# A helical minibinder against a bacterial CIA30-domain protein

## The starting design

The starting design is a 65-residue, three-helix minibinder that meets its target mainly through helices 2 and 3. The target is a bacterial protein containing an NADH:ubiquinone oxidoreductase intermediate-associated protein 30 (CIA30) domain. All structures here are computed, so every effect on binding is a prediction rather than a measurement.

Target sequence: MVSSRQRYSSRLTVFKSIFILFSIFSVNTSSMVIDNLNDVRANWSAISDQVMGGISEVNFYEMEEDGQKFYRLEGNVSTENNGGFIQSRVGLNIKAKDFNGIRIKVRGNNNEYFVHLRAPRMLPWNYYYAEFYASSDWEIIDIPLSSFKYSRNQNDNLNSKVIRSIGIVAYGKDFSAQLDLANIELY

Starting binder sequence: QPLSPEDQERLERLVAGIREFFRRRGRNVSDESIRQAAREVLEYIQETGGNTEEVLEAFRKELAR

Backbone model:
Amino acid sequence: MVSSRQRYSSRLTVFKSIFILFSIFSVNTSSMVIDNLNDVRANWSAISDQVMGGISEVNFYEMEEDGQKFYRLEGNVSTENNGGFIQSRVGLNIKAKDFNGIRIKVRGNNNEYFVHLRAPRMLPWNYYYAEFYASSDWEIIDIPLSSFKYSRNQNDNLNSKVIRSIGIVAYGKDFSAQLDLANIELY
Amino acid sequence: QPLSPEDQERLERLVAGIREFFRRRGRNVSDESIRQAAREVLEYIQETGGNTEEVLEAFRKELAR
Repeated sequence: MVSSRQRYSSRLTVFKSIFILFSIFSVNTSSMVIDNLNDVRANWSAISDQVMGGISEVNFYEMEEDGQKFYRLEGNVSTENNGGFIQSRVGLNIKAKDFNGIRIKVRGNNNEYFVHLRAPRMLPWNYYYAEFYASSDWEIIDIPLSSFKYSRNQNDNLNSKVIRSIGIVAYGKDFSAQLDLANIELY
Repeated sequence: QPLSPEDQERLERLVAGIREFFRRRGRNVSDESIRQAAREVLEYIQETGGNTEEVLEAFRKELAR
């Protein structure tokens, strides 16, 4: 009888400790709007693979349809000349450890796109990346920071980094890109 | 925003090196694209204090991949 109660009490104590620890980790998340097409605007720069000798063409501009403001990233992506990307990118200065992920409101042309992140003192051709799918309908997509991979064969932990830029990217094949972005934030 | 005289010099060296790399490979790359690439490399040099010629060589090696 006493032995069973002690074991039950020990198991209950461990369970409560695990539950408390799990709750503490859940409570300390931040959020930050990067660009909502309204009162918070970032300075976007359009870039194509022509900086590396490619032939892709990029356009990036603001539009409004049905009362929804958005940016459109569009152009022909060509893998010719070892190219294969277009993007638009904004500078940041935030600690990755303060957030859980990237939240975007997007629609596109039923294709895959990427978010790229860069840290300080990275060579211009290195980045962290995560893929997402953009259907023809407006969707809110959450991309966890833990899902980002590094562009090289090196283990590198994004969580310990400052994020110095975020980009929306069409990459990796010949296609007509069309990606509309109505909101981007950190959650 | 105007660059310092030193950074303007670095930028022009980067432009020249990148232009020559593409010329030798027979690539017809616009002056605008060459300057954009040079600005990306210059930003790295500004952040790290790196040597302009060494970073330009790393960029050339990456372009040759």

The binder's F22, S33, Q36, A37 and L63 surround the target's Q50–G53 segment. Binder Y44 lies along the target's R121–P124 loop, while A58, F59 and E62 gather around target W125. Binder E40, E47 and E62 form salt bridges with target R89, R164 and R152, respectively. Each round alters the binder and is compared with the best design so far, called the reference.

## Along the target's P120–W125 loop

In round 1, A58→K scores above the starting design. The alanine in helix 3 touches only target W125, whereas lysine also reaches L123. Its long aliphatic stem plausibly covers more of this hydrophobic surface while leaving the charge exposed. This variant becomes the reference.

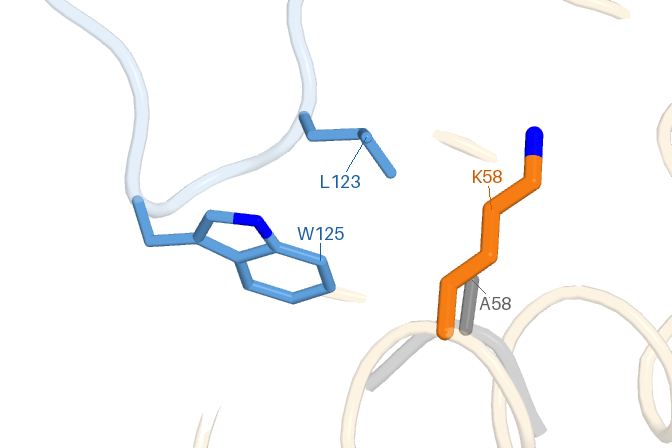
A58→K beside target L123 and W125, with the old side chain gray, the new one orange and target residues blue. In every panel, a dashed line is a polar contact in that particular model; the description keeps to bonds found in a majority of the models.

Round 2 introduces E40→L + E47→D in helix 2 and is predicted to strengthen binding. Leucine gives up the salt bridge to target R89 but still packs against P124, a suitably nonpolar partner. The shorter aspartate preserves the hydrogen bonds to target R121 and the salt bridge to R164, and adds packing against R121. Binder E43 also pairs with target R118, although Q36 and K58 loosen their contacts. Neither substitution can be credited alone, and both join K58 in the reference.

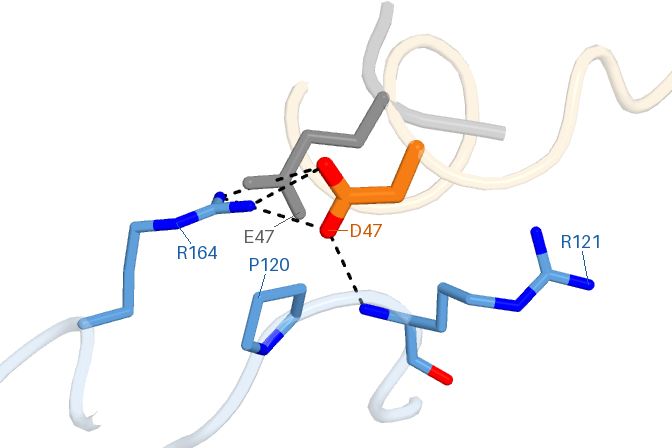
E47→D with target P120, R121 and R164.

## The binder's loops

R27→K, in round 3, leaves the score essentially unchanged. Either side chain rests against target N81 from the loop after helix 1, suggesting that this contact does not need arginine's guanidinium group. R27 stays.

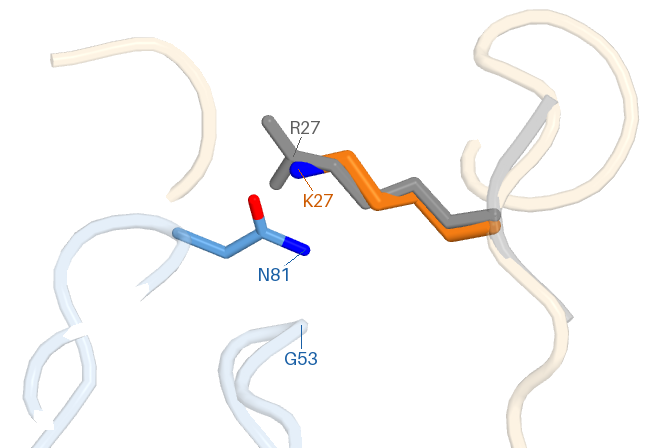
R27→K near target G53 and N81.

Round 4 tests R65→K, which scores level with the reference. The terminal arginine hydrogen-bonds through its backbone to target N82 and sits near the like-charged R152. Lysine only grazes N82 and is no longer close to R152, so a lost bond and reduced repulsion may offset each other. The substitution is not kept.

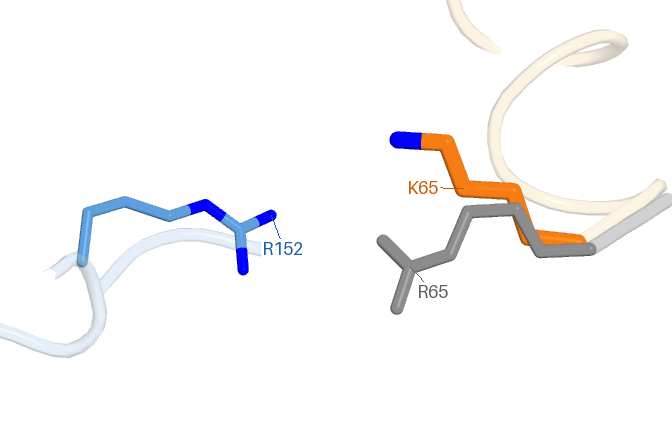
R65→K near target R152.

## The nonpolar center

The round 5 pair, Y44→M + F59→W, scores far below the reference. Methionine keeps tyrosine's contacts with target R121 and L123 but misses M122. In helix 3, phenylalanine spans target M52 and W125, whereas the bulkier tryptophan retains only W125. Binder D47 also loses part of its hold on R121. Poorer fit at either substituted site could be responsible.

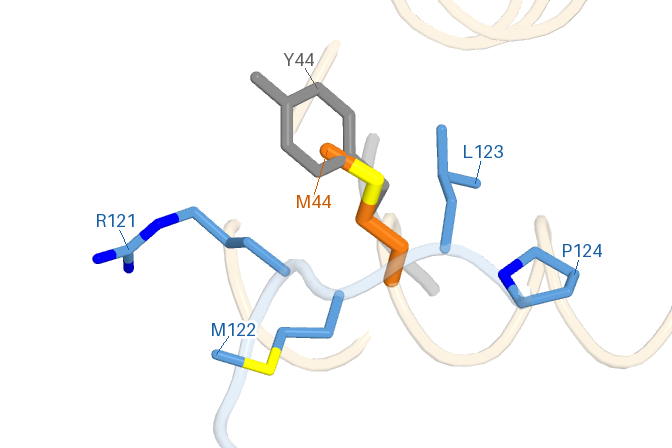
Y44→M against target R121, M122, L123 and P124.

F59→N alone, in round 6, is predicted to weaken binding greatly. Asparagine hydrogen-bonds to target W125 but gives up the ring's packing on both W125 and M52. Neighboring binder residues gain contacts with W125 and L123 without rescuing the design. A small polar group appears to be a poor replacement for a ring that joins two hydrophobic parts of the target.

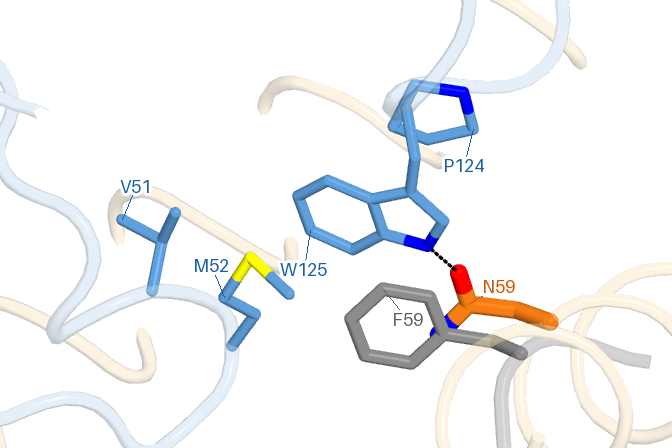
F59→N among target V51, M52, P124 and W125.

With Y44→F + F59→S, round 7 is markedly inferior by the score. The complex cannot be modeled with confidence, so the new contacts are unknown. Losing the ring at binder position 59 could suffice, given round 6, which leaves the value of the Y44 hydroxyl unresolved.

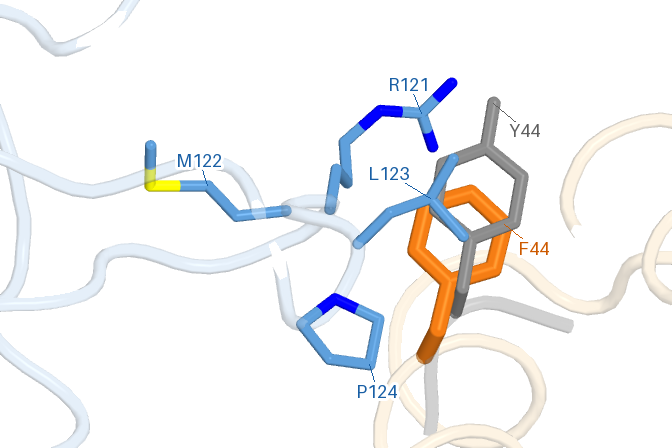
Y44→F beside target R121, M122, L123 and P124.

Round 8 combines L40→N + K58→M and falls far below the reference, again without a reliable binding arrangement. In the reference, L40 packs on target P124, while K58 now only brushes L123 and W125. Placing a polar amide at the nonpolar contact is a plausible cause, but the two effects are not separated.

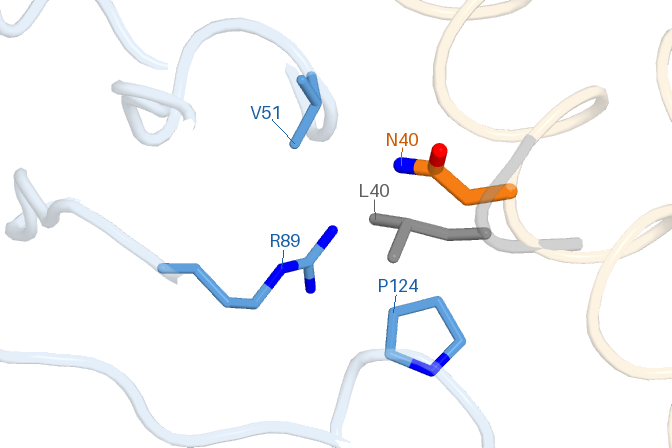
L40→N near target V51, R89 and P124.

## Helix 3 and its surroundings

T52→V makes no appreciable difference to the score in round 9. Neither side chain at this helix 3 position touches the target consistently, and small gains and losses elsewhere bring no net benefit. T52 is retained.

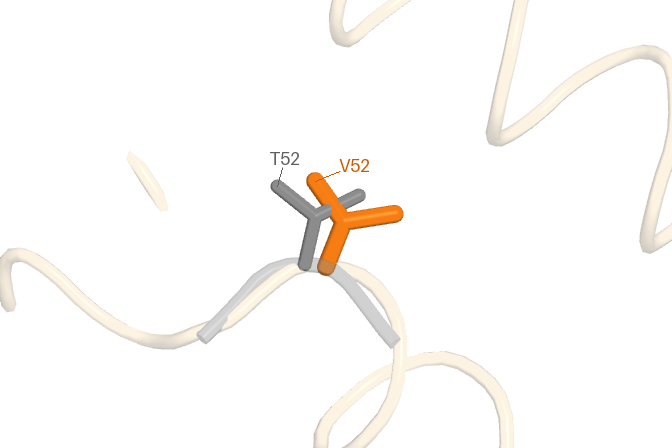
T52→V, with no target residue near enough to draw.

In round 10, K58→L scores on a par with the reference. Lysine's light contact with target L123 and W125 becomes a light contact with W125 alone. The charge therefore seems dispensable, consistent with side-chain reach explaining round 1. Lysine remains in place.

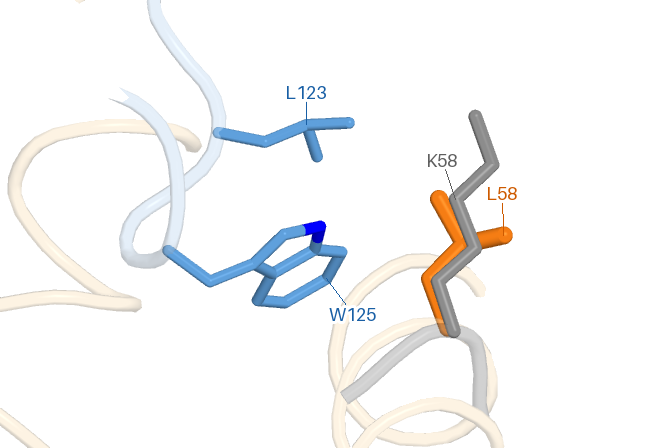
K58→L beside target L123 and W125.

A large predicted weakening of binding follows T48→W + F59→I in round 11. No trustworthy complex emerges to show what replaces threonine's packing on target R121 or phenylalanine's on M52 and W125. Tryptophan may crowd the target loop, and branched isoleucine may fail to mimic a flat ring.

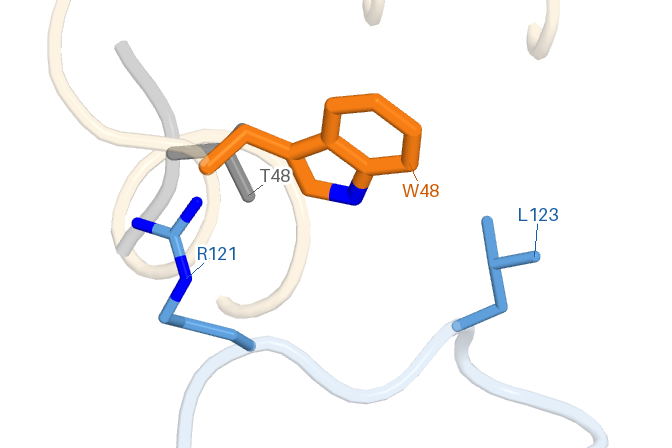
T48→W near target R121 and L123, with the variant laid onto the earlier design's pose.

Round 12, R27→T + T48→D, also scores far below the reference. Threonine at position 27 touches target G53 instead of N81. Aspartate at 48 still packs on target R121 but forms no salt bridge, despite the complementary charge. Binder F59 loses target M52, and D47 and R65 lose backbone hydrogen bonds to R121 and N82. These scattered losses suggest a shifted binder, though either substitution could be the cause.

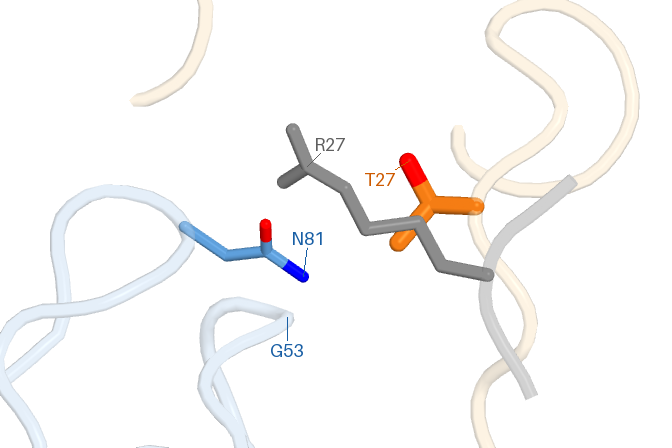
R27→T near target G53 and N81.

L63→A, in round 13, is superior by the score. Leucine packs on target M52, which alanine scarcely reaches, but binder E62 now packs against M52 and K58 settles onto W125. Removing bulk may let helix 3 sit more closely against the target. A63 is carried into the new reference.

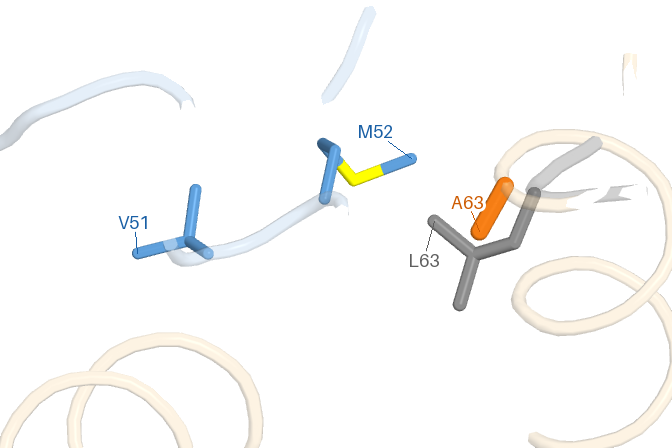
L63→A beside target V51 and M52.

## The charged rim

Round 14 revisits R65→K in the A63 background, and predicted binding is about the same. Both residues hydrogen-bond to target N82 through the backbone and lie near R152, so the swap preserves both the bond and the possible repulsion. R65 stays.

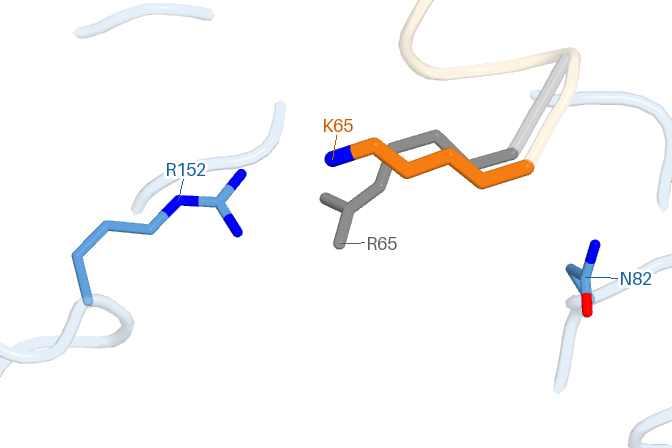
R65→K with target N82 and R152.

Repeating R27→K in round 15 likewise has no clear effect on the score. Packing on target N81 persists, although binder L40 loses touch with V51. Either long basic residue seems adequate, and the reference stands.

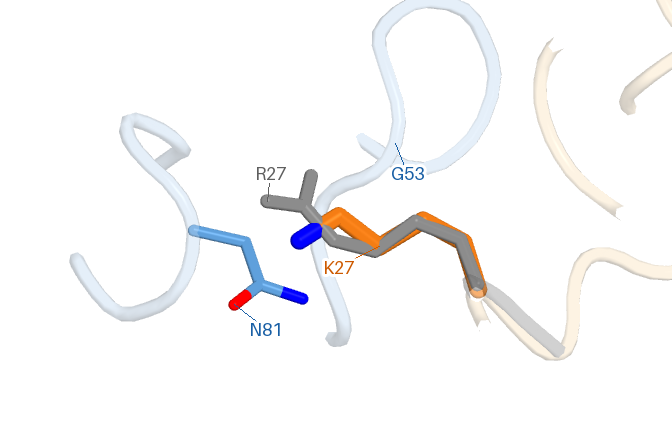
R27→K shown with target G53 and N81.

In round 16, E43→W + E62→W scores below the reference. The glutamates form salt bridges with target R164 and R152, respectively. W43 merely packs on R164, and W62 keeps contact with M52 and W125 but cannot supply the charge that pairs with R152. Binder F59 also loses M52. Added aromatic bulk apparently does not repay these losses, and the pair is discarded.

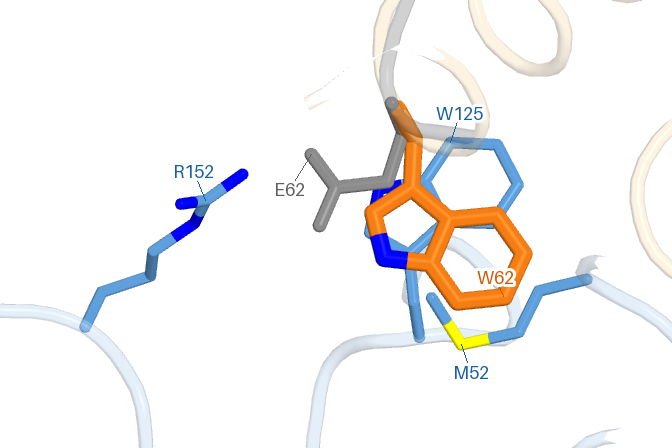
E62→W among target M52, W125 and R152.

## What the target favors

The best design is that of round 13, carrying E40→L + E47→D + A58→K + L63→A. It scores far above the start, and its interface is predicted with confidence.

Final binder sequence: QPLSPEDQERLERLVAGIREFFRRRGRNVSDESIRQAARLVLEYIQDTGGNTEEVLEKFRKEAAR

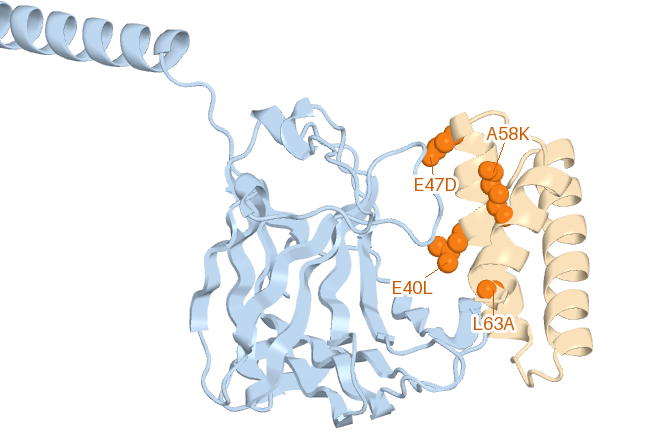
The final complex, with the target pale blue, the binder pale orange and side chains that differ from the start as orange spheres.

The predictions favor a well-fitted nonpolar center bordered by acidic residues. The clearest preference is for phenylalanine at binder position 59, spanning target M52 and W125. Every variant that replaces it scores far lower, although only asparagine is tested alone. Binder Y44 along target R121–L123, L40 against V51 and P124, and T48 beside R121 complete this surface, on evidence from paired substitutions. Position 58 suits a side chain longer than alanine, and position 63 a small one.

At the rim, the favored design sets binder E43 and D47 against target R164, and E62 against R152. Positions 27 and 65 accept arginine or lysine, and position 52 threonine or valine. The predictions argue against a small polar residue at 59 and, less directly, against asparagine at 40, tryptophan or aspartate at 48, and exchanging the rim's salt bridges for aromatic bulk.